# Shaping a nanobody against a truncated hemoglobin

The surface covered by this nanobody was made of several helical stretches and neighbouring loops of a group 1 truncated hemoglobin from Shimazuella. It combined a largely hydrophobic patch, a histidine and an arginine, and an acidic segment near the N-terminus. Every structure and binding outcome described here came from prediction, and none was measured.

Target sequence: MEDESIYDSFGGEKTIAAIVHEFHHLLVTDEKLAHYFQDVNLNHLRIGQMTLLIIYLFGGPNRYHGKNMREIHKGLYISSEAYERAVTHFKKAMKKYNTPIRLMAKVEALLRGVKPHIVMK

Starting nanobody: QVQLVESGGGSVQAGGSLRLSCAASGQTSRLYVLGWFRQAPGKEREGVAALVRYLGTTYYADSVKGRFTVSLDNAKNTVYLQMNSLKPEDTALYYCAAASRLSSPDRPFGDFDYWGQGTQVTVSA

Structure prediction before any mutation:
């Protein structure tokens, strides 16, 4: 049980992809975050890239070949408040897809551990 | 359980290069930080390099910046330390280490949960 990656706990990539799709929707419709996503023609590519990055972050296969998480966020000057809003949206997305509470807690802890690597850049 | 096995140590002249390898086995998908430490005779063990696995962030001790590079081969679960421009002061027993928790950027060489047995690096003047 505690040996299982977050990726394996979701049973693979299908549910993770659905969650990321909903997460992206919540991000681009949040008035305080929308400025990070101004070019709507890139939404499909962003969703795909986010999905691959999240799968990898969760301990799944690394199929992502673009800039790493640090490089993607470099120069965006993401505030602590913006990051916390994003975590809230990810929790809402997981709730929509009936993610078990213990798994949601693991994901939230992981995302909060990631925060200082993103916000301080 | 996680096991870490270092290799690639040896003797080299100052200015030379070595590459250390650390093969990780067991429940490795939960390892979020991989790193290298060293201990010279009469000194405390010190952090050398660390890699935050899924984020790609790397950290280095000031004494090795620009000379050492940490990298990861995910397919082989193997972390490397490329050591260039070696100095006699780099002589030490080098340990691979791993953590199942993300470290703070302010303390990148914080608590590590798993340790290898070490591999000796000796740099002659």
């Amino acid at each position: 049980m505690e040996d299982e990656s977050i990726y394996d706990s979701f049973g693979g990539e299908k549910t993770i992809a659905a969650i990321v799709h909903e997460f992206h929707h919540l991000l681009v419709t949040d008035e305080k975050l929308a400025h990070y996503f101004q070019d709507v023609n890139l939404n499909h590519l962003r969703i795909g890239q986010m999905t691959l990055l999240i799968i990898y972050l969760f301990g799944g296969p690394n199929r992502y070949h673009g800039k790493n998480m640090r490089e993607i966020h470099k120069g965006l000057y993401i505030s602590s408040e913006a990051y916390e809003r994003a975590v809230t949206h990810f929790k809402k997305a997981m709730k929509k897809y009936n993610t078990p509470i213990r798994l949601m807690a693991k994901v939230e802890a992981l995302l909060r551990g990631v925060k200082p690597h993103i916000v301080m850049k | 359980q996680v096991q870490l096995v270092e290799s690639g140590g040896g003797s080299v002249q100052a200015g030379g290069s070595l590459r250390l390898s650390c093969a990780a086995s067991g429940q490795t998908s939960r390892l979020y930080v991989l790193g290298w430490f060293r201990q010279a005779p009469g000194k405390e063990r010190e952090g050398v390099a660390a890699l935050v696995r899924y984020l790609g962030t790397t950290y280095y001790a000031d004494s090795v910046k620009g000379r050492f590079t940490v990298s990861l081969d995910n397919a082989k679960n193997t972390v490397y330390l490329q050591m260039n421009s070696l100095k006699p002061e780099d002589t030490a027993l080098y340990y691979c280490a791993a953590a199942s928790r993300l470290s703070s950027p302010d303390r990148p060489f914080g608590d590590f949960d798993y340790w290898g047995q070490g591999t000796q690096v000796t740099v002659s003047a």

Numbering runs sequentially along each chain, not by an antibody scheme. Target residues are always marked as such, and all others belong to the binder.

In the starting model, CDR1 reached target E2, D3, L57 and L110. CDR2 covered target Y56, L57, G59, M69 and R70, and shared target V114 and H117 with CDR3. Each variant was built from the best design so far, called the template, and compared with it.

## 1. L55F

L55 in CDR2 lay against target M69, V114 and H117. Replacing it with phenylalanine was predicted to be harmless but no improvement, so the template was kept. The ring also reached target I118, and the F55 backbone hydrogen-bonded to target N68. Y54 gained a bond to the backbone of target Y56 but left target G59, while N74 lost its packing against target Y56. These gains and losses may have cancelled.

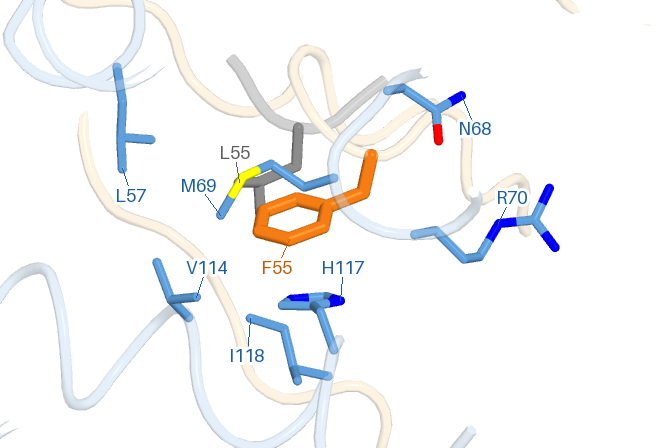
L55F near target M69, V114, H117 and I118, with the old side chain gray, the new one orange and target residues blue. Here and below, any dashes link polar atoms that lie close in one sampled model; the text goes by what most predictions agree on, which may be fewer bonds.

## 2. Q27G and L102G

Q27 in CDR1 rested against target D3, and L102 in CDR3 covered target G113 and V114. With glycine at both positions, computed binding went down, and the model could not place the nanobody reliably. Lost packing or looser loops could explain this, although neither mutation was tested separately.

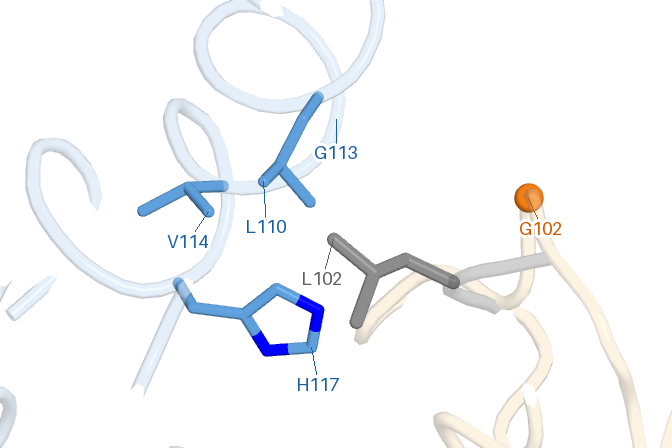
L102G, laid onto the template's pose, beside target L110, G113 and V114.

## 3. V52L and S103L

V52 in CDR2 only grazed target H117, to which S103 in CDR3 made a hydrogen bond through its backbone. Leucine at both positions left computed binding about the same, and neither was adopted. L52 settled against the histidine and L103 kept the bond, as a backbone interaction would allow, but Y32 lost its bond to the backbone of target L57.

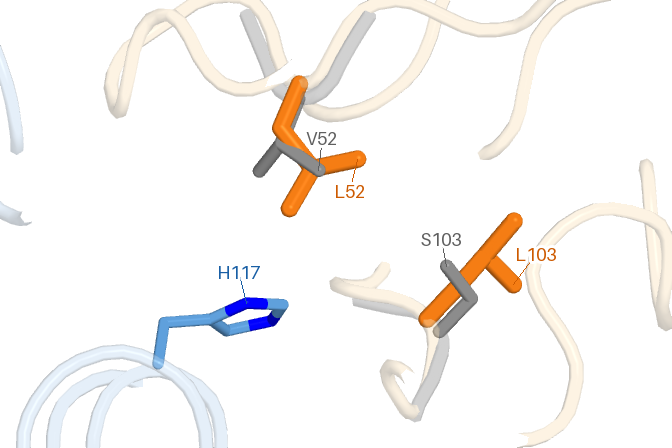
V52L and S103L beside target H117.

## 4. D106I

D106 in CDR3 made only marginal contact with target M120. The isoleucine variant was a poorer predicted binder, with no dependable binding geometry. So faint a contact did not explain the result; perhaps the aspartate helped to shape its own loop.

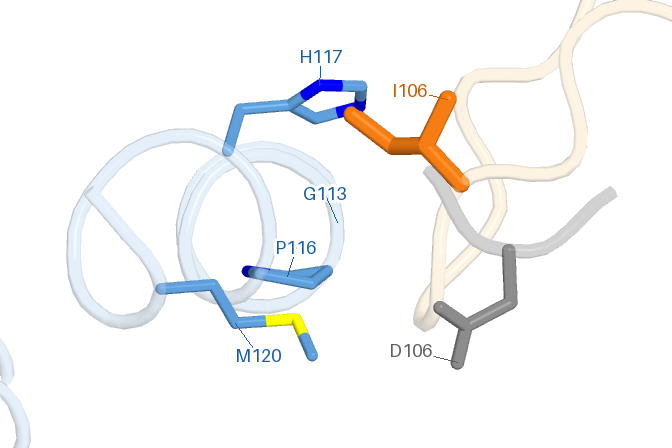
D106I, superimposed on the template's pose, near target P116, H117 and M120.

## 5. P105V

P105 in CDR3 sat against target P116 and H117. Valine here was predicted to be harmful and left the nanobody's placement uncertain. Both side chains are small and nonpolar, so the important difference may have been the proline ring and its restraint on the backbone.

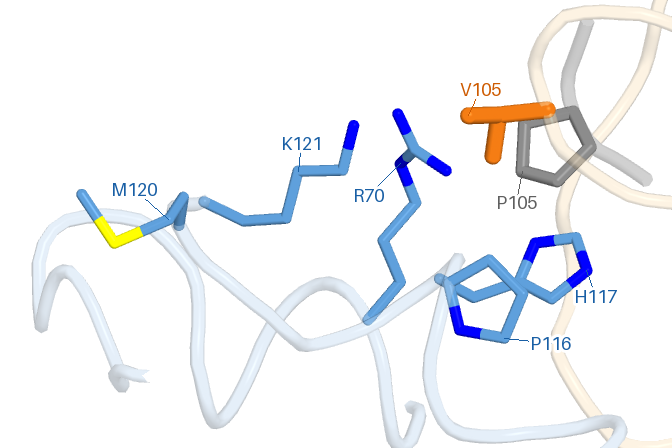
P105V with target P116, H117 and M120.

## 6. R53G and Y59F

In CDR2, R53 brushed target Y56, and Y59 hydrogen-bonded to target H117. The double variant was less likely to bind, by the model, which found no convincing arrangement for the complex. Either the missing tyrosine hydroxyl or the added flexibility of glycine could have been responsible.

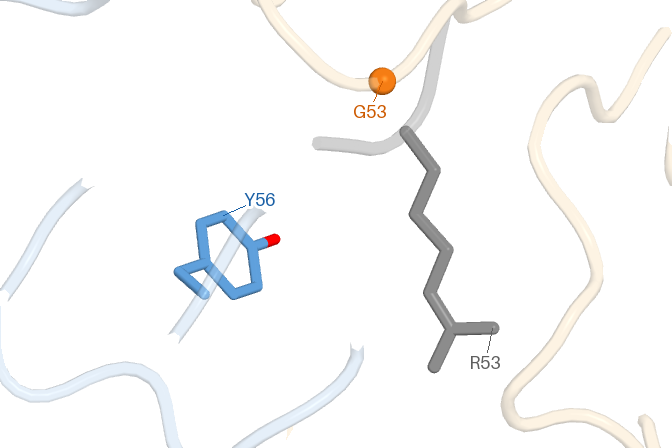
R53G, overlaid on the template's pose, next to target Y56.

## 7. S29F

S29 in CDR1 lay just within reach of target S5 and G59. Phenylalanine made a better predicted binder, and this variant became the template. The ring rested against target E4 and S5, although Q27 lost contact with target D3 and Y32 lost its bond to target L57. The larger side chain probably filled space that serine had left open. Even a polar segment offers backbone and methylene groups for a ring to lie against.

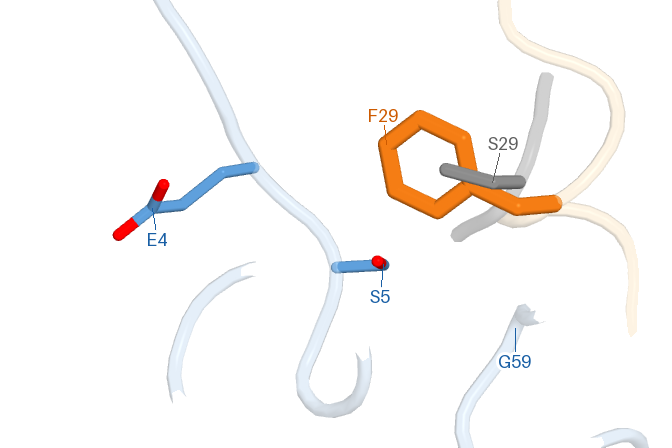
S29F with target E4, S5 and G59.

## 8. V52L

In the template carrying F29, V52 still scarcely reached target H117. Computed binding went up with leucine, and the mutation was carried forward. L52 made fuller contact with the histidine, and Y59 gained a hydrogen bond to target R70. The extra reach seemed useful in this setting. Variant 3 had shown no such benefit, but it included S103L and lacked F29.

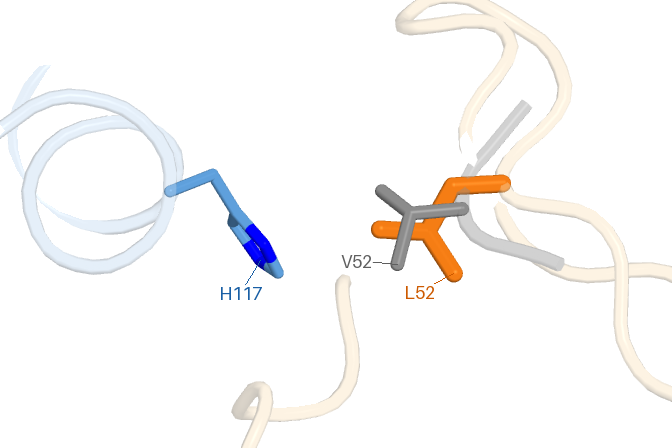
V52L next to target H117.

## 9. R53Q, T57Y and L102T

The R53 backbone hydrogen-bonded to target Y56, T57 in CDR2 leaned on target R70, and L102 covered target G113 and V114. Mutating all three gave a far poorer predicted binder that could not be positioned with confidence. Threonine may have been too short and polar for the helical patch, or tyrosine too bulky beside the arginine, but the effects could not be separated.

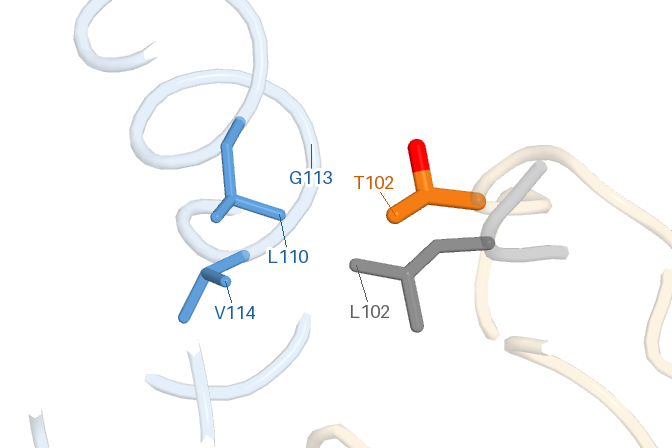
L102T, placed on the template's pose, facing target L110, G113 and V114.

## 10. R53F and Y59F

Both original residues made hydrogen bonds, R53 through its backbone to target Y56 and Y59 to target R70. The pair of phenylalanines was predicted to be very harmful, and no reliable complex emerged. As in variant 6, the binder had lost both an arginine and a tyrosine hydroxyl, so it remained unclear which mattered.

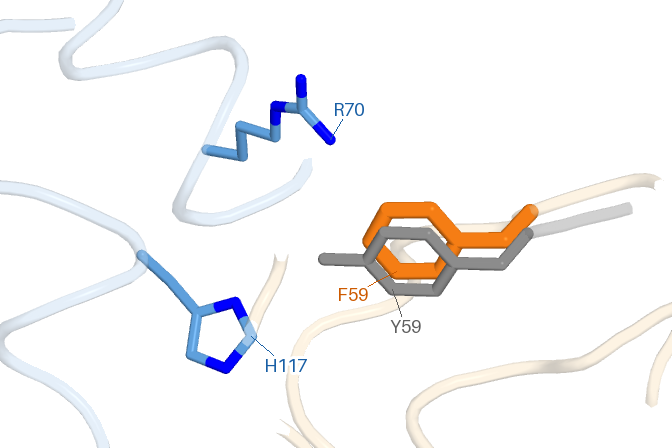
Y59F near target R70 and H117.

## 11. Y54F

Y54 in CDR2 lay across target Y56, L57 and G59. Removing its hydroxyl made the nanobody less likely to bind, by the model. F54 stayed against target Y56 and L57 but no longer reached target G59, while the L55 backbone gained a bond to target N68. In this template, the lost contact apparently outweighed the new one.

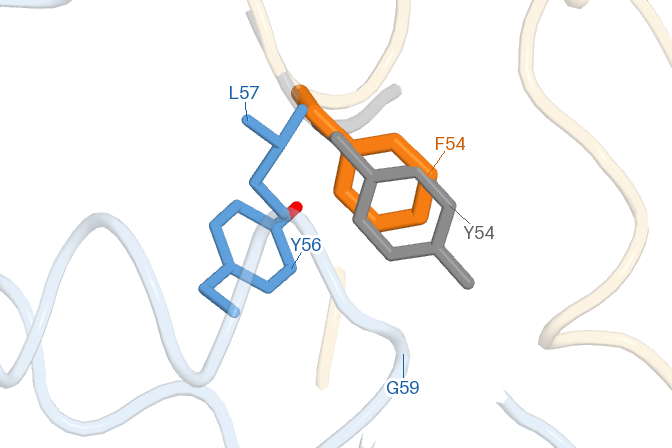
Y54F with target Y56, L57 and G59.

## 12. R53Y and T57F

Aromatic residues replaced R53, whose backbone bonded to target Y56, and T57, which touched target R70. Computed binding went down sharply, and the model settled on no trustworthy placement. Like variant 9, this one combined the loss of R53 with a large ring at position 57, suggesting that at least one of those changes was poorly tolerated.

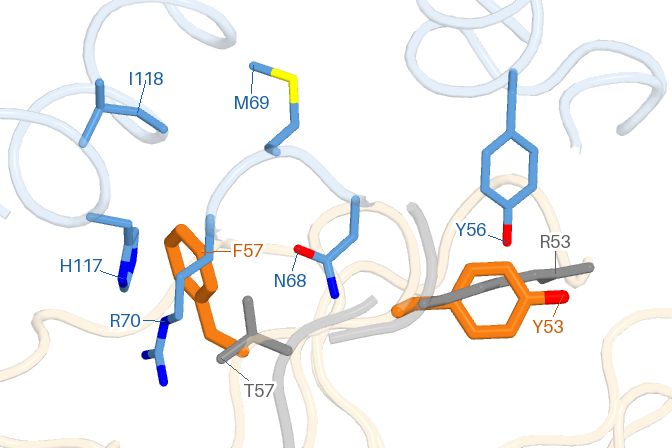
R53Y and T57F near target Y56, N68, M69 and R70.

## 13. F29L, S103Y and Y114L

F29 lay against target E4 and S5, the S103 backbone bonded to target H117, and the binder's Y114 in CDR3 had no lasting contact with the target. The triple variant was a much poorer predicted binder, of uncertain orientation. Losing the ring at position 29 was a plausible cause, given variant 7, but crowding at 103 or weaker support for CDR3 could also have contributed.

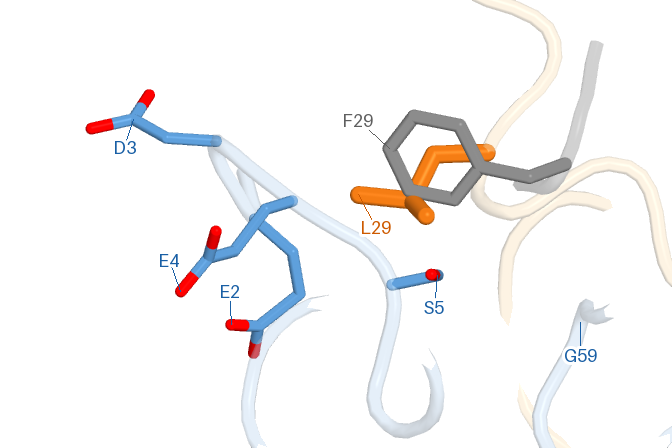
F29L, laid onto the template's pose, beside target D3, E4, S5 and G59.

## 14. L52V and R53G

L52 rested on target H117, and the adjacent R53 backbone bonded to target Y56. Shrinking both made binding far less likely, by the model, and left no well-defined interface. The valine undid the mutation adopted in variant 8, and the glycine may also have loosened CDR2.

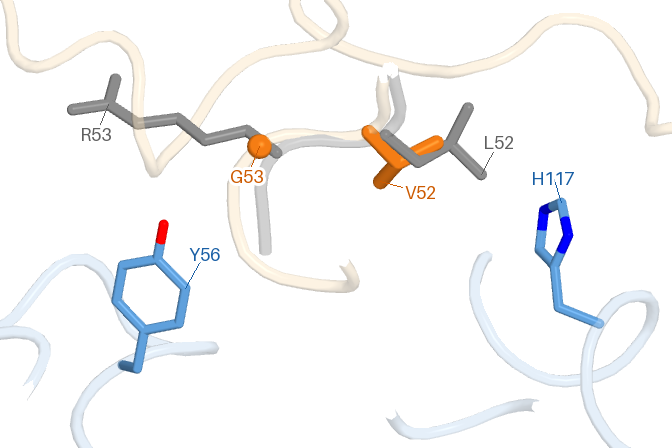
L52V and R53G, superimposed on the template's pose, with target Y56 and H117.

## 15. Y54F, L55F and L102F

Y54 touched target Y56, L57 and G59. L55 lay against target M69, V114 and H117, with a backbone-to-backbone hydrogen bond to the methionine, and L102 covered target G113 and V114. Phenylalanine at all three positions was predicted to be helpful, and the variant became the template.

F54 exchanged target G59 for target M69 and took over the backbone bond. F55 added target R70 and I118, and its backbone bonded to target N68. F102 extended to target L57 and L110. In CDR1, Q27 and Y32 bonded to the backbones of target D3 and L57, respectively, and F29 reached target G59. The bonds from R53 and Y59 were lost, as was the packing of N74 against target Y56.

Together, the rings probably covered the hydrophobic patch more completely. On earlier templates, Y54F alone had been predicted harmful and L55F neutral, so the gain could have come from L102F or from the combination.

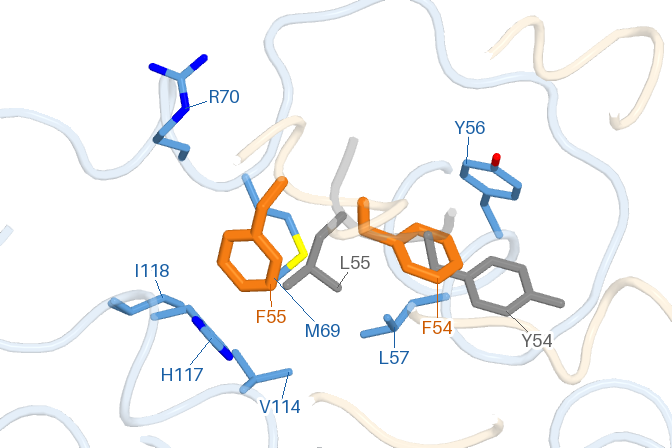
Y54F and L55F with target Y56, L57, M69, R70, H117 and I118.

## 16. R30K and G56E

R30 in CDR1 by now only skimmed target D3, and the binder's G56 in CDR2 hardly met target N68 and R70. With lysine and glutamate in their places, computed binding went up, and both joined the template. K30 lay against target D3 and formed a salt bridge with it, E56 contacted and hydrogen-bonded to target N68, and Q27 reached target E2. Either new polar pairing could have supplied the gain.

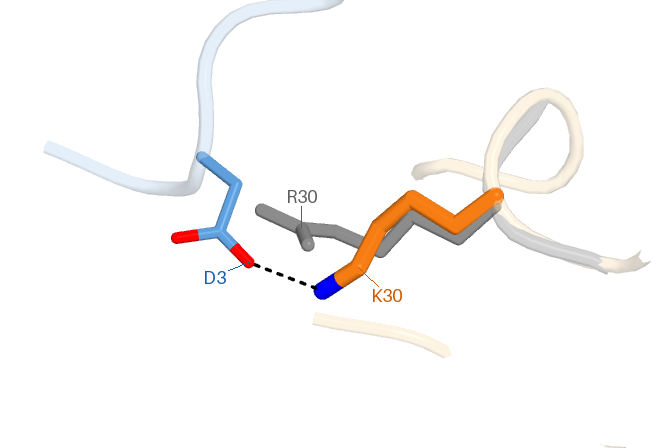
R30K beside target D3.

## 17. V33G

V33 in CDR1 had no persistent contact with the target. Its mutation to glycine was predicted to be severely harmful. G33 also stayed clear of the target, but K30 lost its packing against target D3, and F54 its packing against target M69. The valine probably supported the binding loops from within the nanobody.

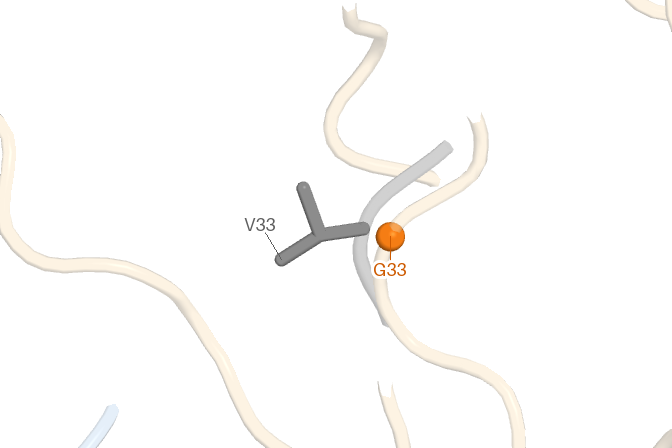
V33G, with no target residue close enough to be drawn.

## 18. L52V

L52 still lay against target H117. With valine restored, the nanobody was about as likely to bind, by the model, and the template kept its leucine. V52 now reached the histidine, as did F102, while Q27 touched target D3 and R53 hydrogen-bonded to target Y56. The remodelled interface had apparently made the extra length of leucine unnecessary.

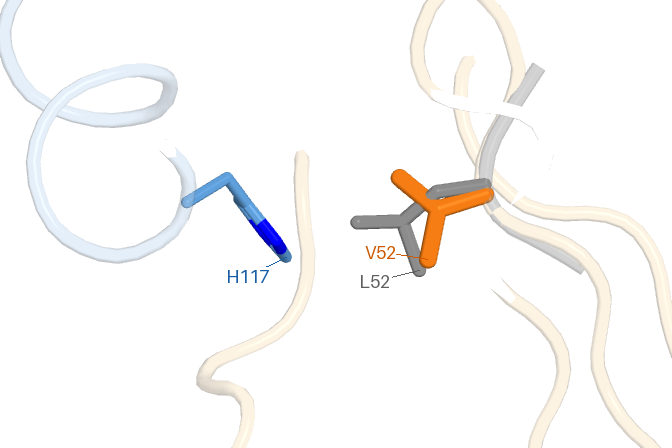
L52V next to target H117.

## The final design

The best design was variant 16, a far better predicted binder than the start, with a confidently modelled interface. It carried S29F, R30K, V52L, Y54F, L55F, G56E and L102F.

Final sequence: QVQLVESGGGSVQAGGSLRLSCAASGQTFKLYVLGWFRQAPGKEREGVAALLRFFETTYYADSVKGRFTVSLDNAKNTVYLQMNSLKPEDTALYYCAAASRFSSPDRPFGDFDYWGQGTQVTVSA

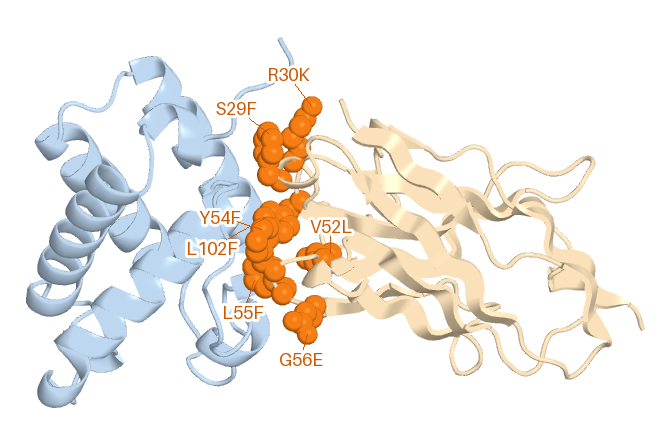
The final complex, with the target pale blue, the binder pale orange and side chains that differ from the start as orange spheres.

## What this target wants from a binder

The predictions favored phenylalanines at binder positions 54, 55 and 102, taken as a set, over the patch formed by target Y56, L57, M69, L110, V114 and I118. Around target H117, they favored proline at 105 and an aliphatic residue at 52, where the advantage of leucine over valine depended on context. Position 103 bonded to that histidine through its backbone.

At the target's N-terminal segment, the model preferred phenylalanine at 29 against target E4 and S5. It also favored lysine at 30, facing target D3, together with glutamate at 56, facing target N68. Q27, Y32 and N74 supplied further hydrogen bonds.

The predictions argued against replacing V33 with glycine, P105 with valine or D106 with isoleucine, even though only the proline made substantial contact. They also disfavored combinations that removed R53, placed a ring at 57, removed the Y59 hydroxyl or shortened the side chain at 102, although none of those changes was tested alone.